# Side-chain changes in a minibinder for a cupin domain-containing protein

The target is a cupin domain-containing protein from Pseudomonadota.

Target sequence: MSKFKLFLLMTIASLMPLKGIAETSANPSRIPAIKLITTPDNHSAYQKGTIPVLDKIPSQNFWINNSVEEWEKNTHPAPRKQYVITLKGKLKFKVSDGSTFILSPGTVLLAEDTNGEGHSWELIDGDEWVRVYIPMTDSNDYFVADK

Starting binder sequence: SRDEEREEFAIEMAQLLADNEDDADRFEEELRRLNARNDGFLDEDEVQRIIKARREGGPFAAILLMFAAMRPRPQ

A model of the two together, with the target as the first chain:
Amino acid sequence: MSKFKLFLLMTIASLMPLKGIAETSANPSRIPAIKLITTPDNHSAYQKGTIPVLDKIPSQNFWINNSVEEWEKNTHPAPRKQYVITLKGKLKFKVSDGSTFILSPGTVLLAEDTNGEGHSWELIDGDEWVRVYIPMTDSNDYFVADK
Amino acid sequence: SRDEEREEFAIEMAQLLADNEDDADRFEEELRRLNARNDGFLDEDEVQRIIKARREGGPFAAILLMFAAMRPRPQ
Repeated sequence: MSKFKLFLLMTIASLMPLKGIAETSANPSRIPAIKLITTPDNHSAYQKGTIPVLDKIPSQNFWINNSVEEWEKNTHPAPRKQYVITLKGKLKFKVSDGSTFILSPGTVLLAEDTNGEGHSWELIDGDEWVRVYIPMTDSNDYFVADK
Repeated sequence: SRDEEREEFAIEMAQLLADNEDDADRFEEELRRLNARNDGFLDEDEVQRIIKARREGGPFAAILLMFAAMRPRPQ
């Protein structure tokens, strides 16, 4: 009886694509995310993945910004580890090896390339980037990379 | 367009959260008023999850739930 139940559970898991079921700690939905990182050679790179919709997190400051400082106009590292939630705008980010990704509403950016060369970005649709910054205060960023 | 209205709605929700950081009851009242003025971008289940997250998880959890509920549809 118990051996048959364990076997059935394993076969059910093998019949479903493992990537098609969110078997991480997060329950019903996950948000597409991209994480910027500093590589060992002080360059930047990115990883695509997801974060959960988190319902229990310590209190944190956050702010909304629609302006661009002079230092942001050039390649720069993240000033701190932070989540960046885009409310308006479509951006093309570029990392050290010249590869790029699109950031738009629907994808959360984890800016964790806090040293080294950093990244650049340009606005490719619309006339402003409206975003929420949420500094990371937990050692766990809750990010799960794709593959 | 409805997509532009959705973007403005998302910005207003984030602003309500920032303006009412210490007053969860006021946030709920203003969120419900905002949602009604915009023909209910959020359904009641979404509203309840956001309010609960605000009361129990704080502003970050509420921001993520608001963002998830308001994500533009992909092509």

All structures, and all judgments of how a change affects binding, are computed rather than measured.

## Step 1: A14L

A14L is predicted to diminish affinity sharply. In the binder's first helix, A14 only grazes target F62, I64 and L87. The leucine variant cannot be placed reliably on the target, which suggests that leucine is too large or the wrong shape for this hydrophobic site. The starting design is retained.

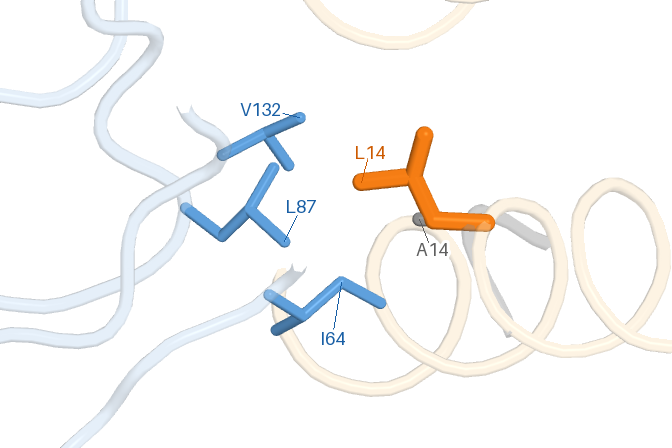
A14L is overlaid on the earlier pose near target I64, L87 and V132, with the old side chain gray, the new one orange and target residues blue. Throughout, dashed lines are the polar contacts of just the one model drawn; only those that persist from model to model count as bonds in the text.

## Step 2: E7R and E8Q

The affinity prediction for E7R with E8Q is a steep decline from the best design so far. Both helix 1 glutamates meet target K88, E7 through packing and E8 through a salt bridge. The variant has no dependable binding pose, plausibly because it removes two negative charges and puts a positive one beside that lysine. Neither change is kept.

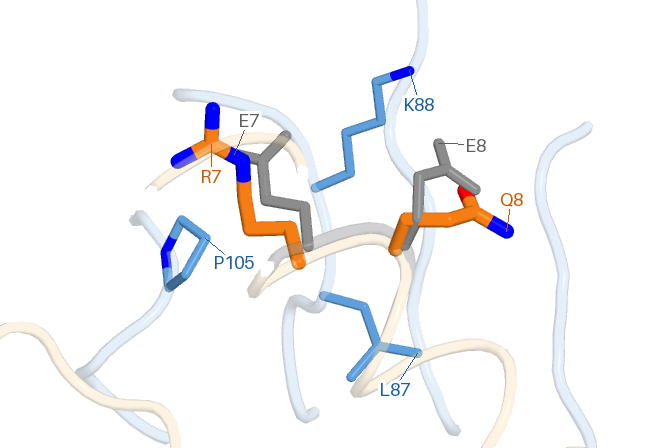
E7R and E8Q are overlaid on the earlier pose beside target L87, K88 and P105.

## Step 3: A14V and Q48E

Built from the best design so far, the A14V and Q48E variant is predicted to be much the stronger binder. V14 packs against target F62, I64 and L87, which alanine hardly reaches, and adds target V132. Binder position 48, in helix 3, has no lasting contact as either residue.

Valine probably fills a hollow that suits neither alanine nor leucine as well, although this step does not separate the two changes. Both are carried forward.

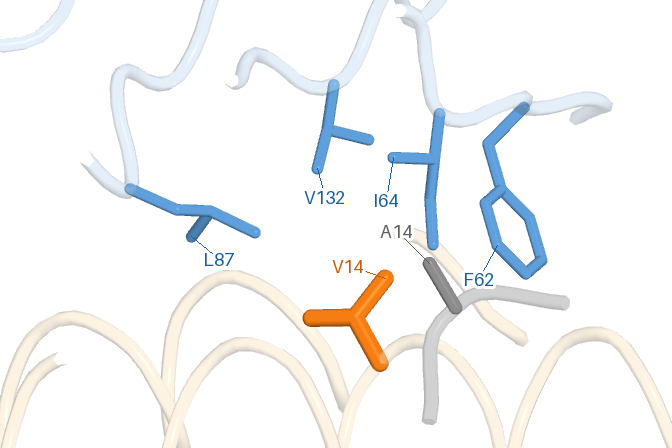
A14V is shown among target F62, I64, L87 and V132.

## Step 4: F67V

With F67V, modelled binding appears enhanced. In helix 4, F67 spreads across target I31, I85, P105, G106, T107 and V108. Valine keeps only target I31, I85 and G106, and the pose shifts. The smaller side chain may let the helix seat more comfortably, so wider contact need not mean a better fit. F67V joins the best design so far.

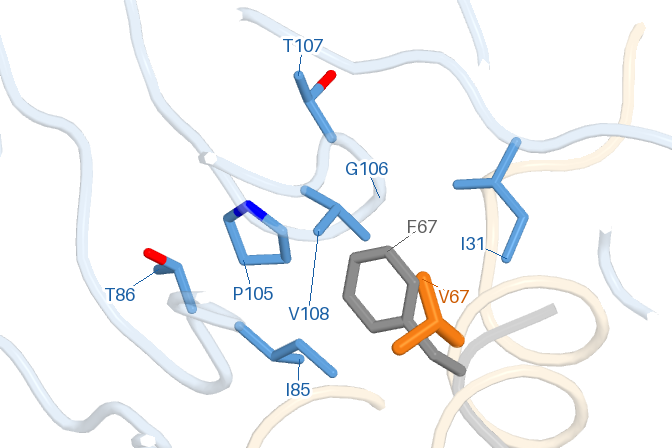
F67V is shown with target I31, I85, T86 and P105 through V108.

## Step 5: K52Q

In the model, K52Q seems to diminish affinity greatly. Neither lysine nor glutamine at this helix 3 position holds a contact with the target, yet binder V14 loses its packing against target V132. An indirect effect of removing the charge is possible, but the local contacts do not explain the result. K52 stays.

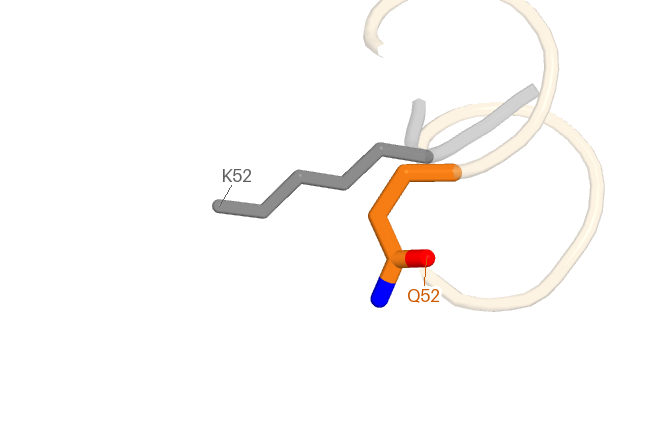
K52Q is shown with no target residue near enough to draw.

## Step 6: Q15V and L17W

For Q15V with L17W, computed affinity falls far below that of the best design so far. In helix 1, Q15 rests against target I64, which the shorter valine only brushes. W17 meets target F62 as leucine does. Elsewhere, binder V14 loses target F62 and binder V67 loses target I31. Either the shortened side chain or the bulky ring could unsettle the packing, and both changes are dropped.

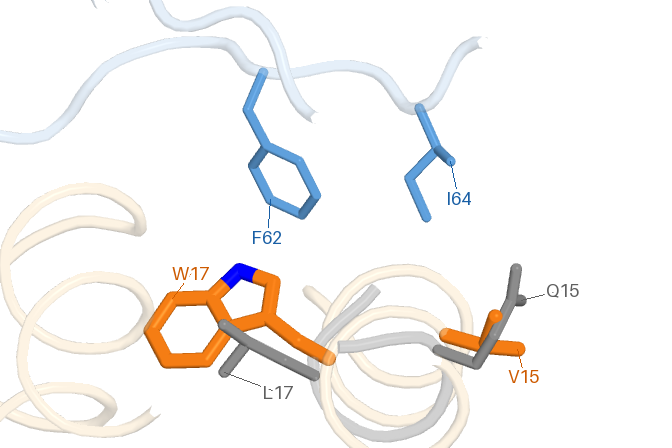
L17W and Q15V are shown beside target F62 and I64.

## Step 7: D45Y, R49T and V67F

The variant carrying D45Y, R49T and V67F is expected to be a far weaker binder than the best design so far. In helix 3, Y45 reaches target S14, whereas aspartate has no regular partner. R49T trades faint contacts with target N27 and V53 for equally faint ones with target T11 and S14.

F67 regains its broad footprint, but the pose shifts, binder I63 leaves target I85, and binder A68 leaves target I31. This agrees with step 4, though the helix 3 changes may share the blame. None is kept.

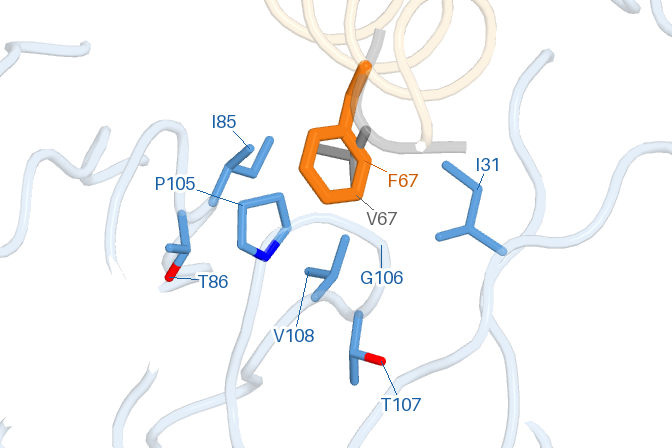
V67F is shown against target I31, I85, T86 and P105 through V108.

## Step 8: A18K and A61P

In the presence of A18K and A61P, predicted binding appears essentially unaffected. K18, in helix 1, keeps alanine's packing against target F62 and adds a hydrogen bond to its backbone. In helix 4, A61 skims target V53 and D55, while proline skims target D55 and I57. Binder E21 gains target F62, but binder V14 loses it and binder V67 loses target I31. The gains and losses may cancel, and the changes are not adopted.

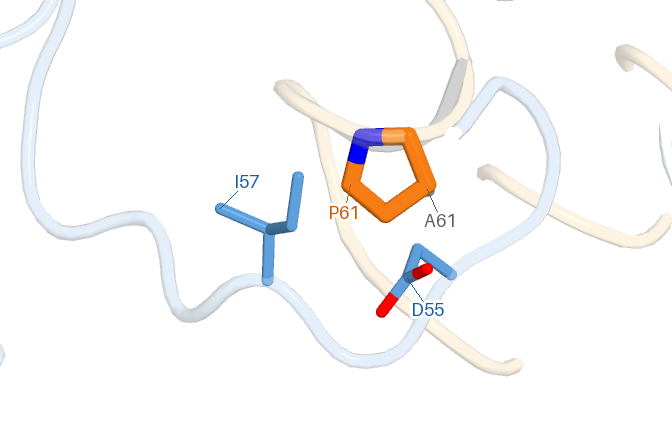
A61P is shown near target D55 and I57.

## Step 9: R49E, I63M and R73Q

Together, R49E, I63M and R73Q seem to leave computed affinity intact. In helix 4, M63 preserves isoleucine's contacts with target F62 and I85 and extends to target V132. E49 gives up arginine's marginal contacts, and binder loop position 73 stays unengaged.

Binder F60 gains target I85, while binder L17 and A68 lose target F62 and I31, respectively. Any benefit from methionine's reach may be offset by these losses. The best design so far is unchanged.

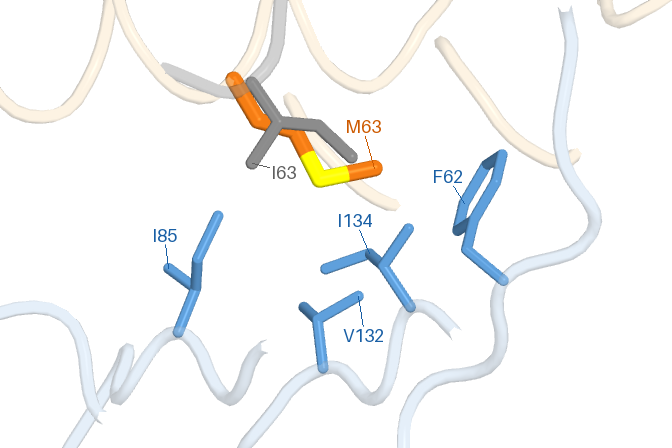
I63M is shown among target F62, I85, V132 and I134.

## Step 10: E7K, E21V and F60Y

The prediction for E7K, E21V and F60Y is a large drop in affinity from the best design so far. Beforehand, binder E7 lies against target K88, binder loop residue E21 has no stable partner, and F60 in helix 4 nestles against target I57, Y83 and I134.

No trustworthy pose emerges for the variant. Repulsion between lysines would echo step 2, and burying a tyrosine hydroxyl could also be costly, but neither cause is isolated. All three changes are discarded.

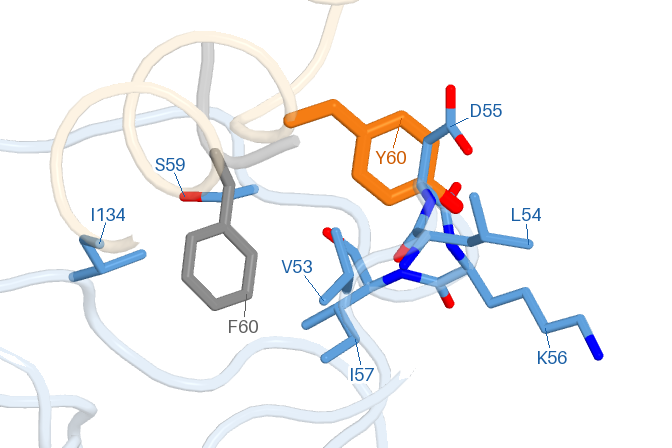
F60Y is overlaid on the earlier pose near target V53 through I57, S59 and I134.

## Step 11: V14A, L65Q and R71E

Made from the best design so far, the V14A, L65Q and R71E variant is modelled as the weaker binder. A14 holds target I64 but gives up valine's packing with target F62, L87 and V132. In helix 4, Q65 still meets target V53, though with a more polar side chain. The loop change R71E forfeits target P32 and G106, and binder V67 loses target I85. Thinner packing at several sites probably accounts for the decline, and the variant is set aside.

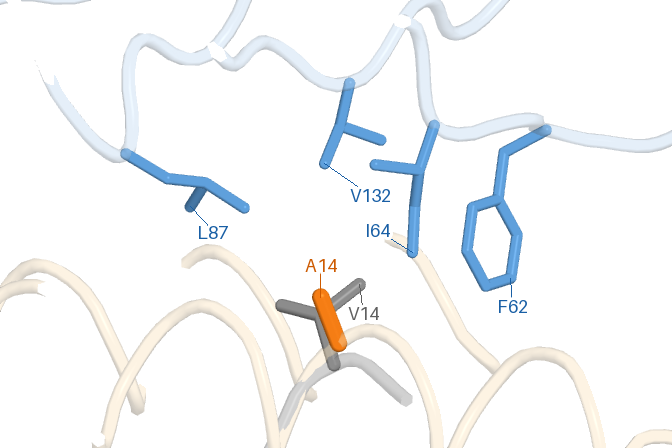
V14A is shown with target F62, I64, L87 and V132.

## Step 12: I63V

With I63V present, computed binding appears greatly diminished. Binder I63 spans target F62 and I85, whereas valine, one carbon smaller, reaches only the latter. Binder V67 also loses target I31. The position seems to need enough length to bridge these hydrophobic strand residues, and isoleucine is retained.

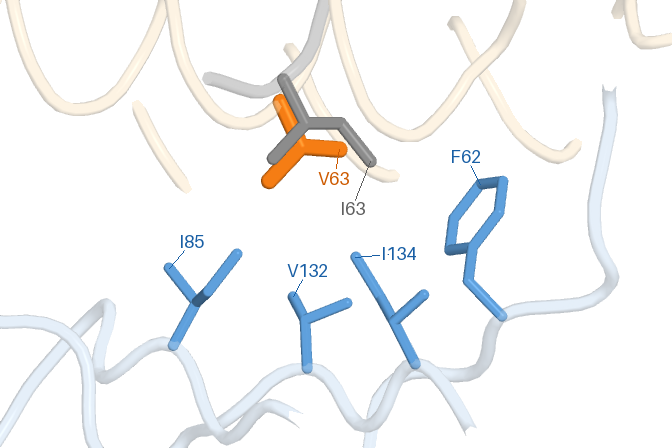
I63V is shown beside target F62, I85, V132 and I134.

## Step 13: I63A

I63A is predicted to reduce affinity severely. Alanine loses isoleucine's contact with target F62 and scarcely reaches target I85. Binder V14 and V67 also part from target F62 and I31, respectively. As with valine, a short side chain here probably leaves a gap and loosens neighboring contacts. The change is rejected.

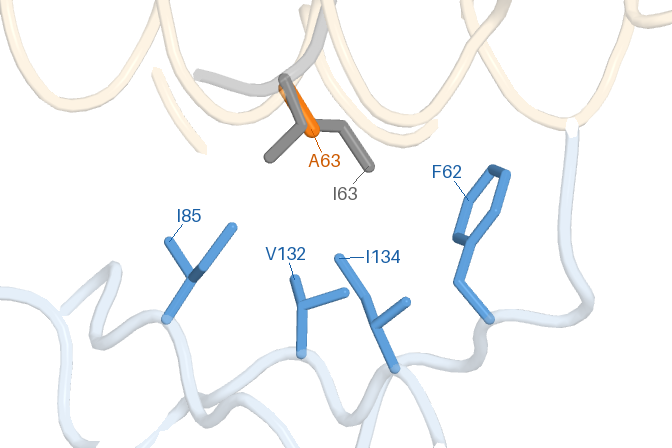
I63A is shown near target F62, I85, V132 and I134.

## Step 14: E7M, I63M and R71Y

For E7M, I63M and R71Y, predicted affinity improves over the best design so far. M7 lies against target K88 as glutamate does, so that contact does not require a negative charge. M63 again adds target V132 to target F62 and I85. Y71 keeps arginine's contact with target G106 and exchanges target P32 for P105, whose ring suits an aromatic partner.

Binder F60 gains target I85 and binder R73 takes up target P32, while binder L17 loses target F62 and binder V67 loses target I85. I63M brings no net gain in different company in step 9, so credit belongs to the combination. All three changes are carried forward.

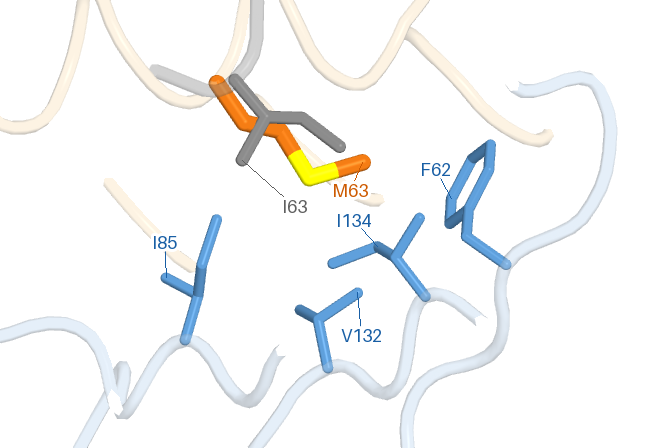
I63M is shown with target F62, I85, V132 and I134.

## Step 15: K52Q and G57Y

The K52Q and G57Y variant is expected to bind more weakly than the best design so far. Binder position 52 again has no lasting target contact. Also in helix 3, G57 only grazes target D55, K56 and I57, whereas tyrosine packs against the first two. The pose moves, and binder M63 gains target I134. The added contacts do not explain the decline; K52Q, unfavorable alone, may contribute. Neither change is kept.

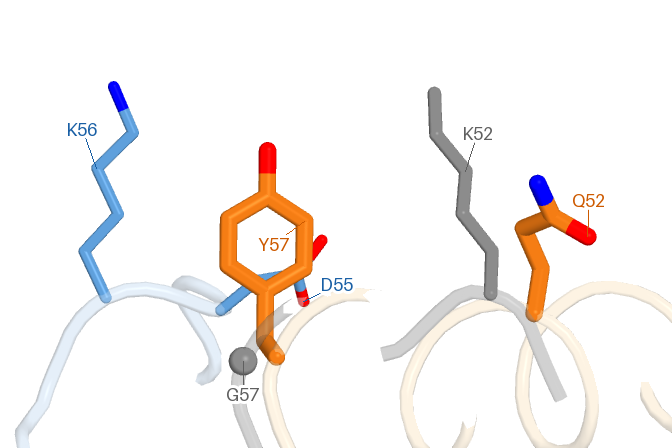
G57Y and K52Q are shown with target D55 and K56.

## Step 16: K52Q, P59E and A68L

In the presence of K52Q, P59E and A68L, modelled binding appears sharply diminished. Q52 remains unengaged. In helix 4, E59 keeps proline's contact with target F62, and L68 extends alanine's contact with target I31 to target P28 and V53.

Binder L17 regains target F62, and binder Y71 forms a hydrogen bond to the backbone of target L87 but leaves target G106. Binder L64 and V67 lose target I51 and I31, respectively. The larger leucine may displace its neighbors, though K52Q or the new charge beside an aromatic ring could also be responsible. The changes are dropped.

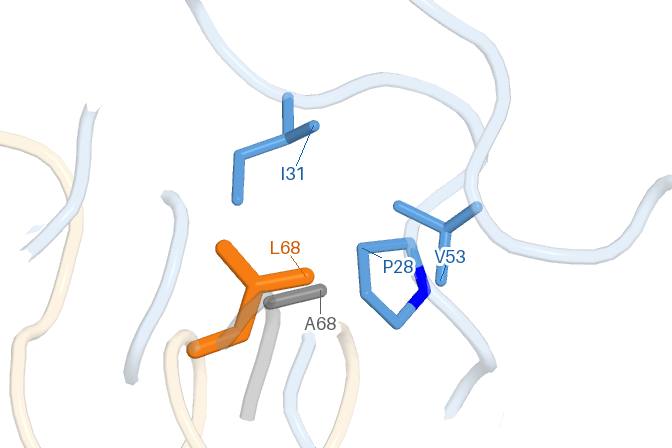
A68L is shown beside target P28, I31 and V53.

## The design with E7M, A14V, Q48E, I63M, F67V and R71Y

The best design overall comes from step 14. It is predicted to bind far better than the starting design, and its interface is modelled with confidence.

Final sequence: SRDEERMEFAIEMVQLLADNEDDADRFEEELRRLNARNDGFLDEDEVERIIKARREGGPFAAMLLMVAAMYPRPQ

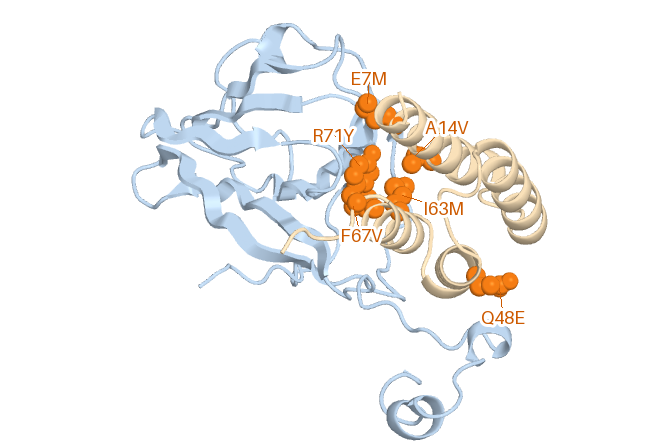
The final complex is shown with the target pale blue, the binder pale orange and side chains that differ from the start as orange spheres.

## What the target wants from a binder

The predictions favor a largely hydrophobic face, formed by helices 1 and 4, laid against the target's strands. In helix 1, I11 covers target L87 and V130, and V14 fits among target F62, I64, L87 and V132. Binder A18 and P59 also meet target F62. In helix 4, F60 contacts target I57, Y83, I85 and I134, while M63 spans target F62, I85 and V132. Binder L64, L65, V67 and A68 together cover target I31, I51, V53 and G106.

Side-chain size appears to matter as much as hydrophobicity. The models prefer valine to alanine or leucine at binder position 14, isoleucine or methionine to shorter residues at 63, and valine to phenylalanine at 67. Near target K88, they favor keeping binder E8, with glutamate or methionine at 7. In the binder's loop, Y71 against target P105 and R73 against target P32 belong to the best combination.

The predictions argue against shortening residue 63, placing leucine at 14, and making K52Q, despite that position's lack of steady target contact. With less certainty, because these changes come only in groups, they also disfavor positive charge at 7, tryptophan at 17, tyrosine at 60 and glutamate at 71.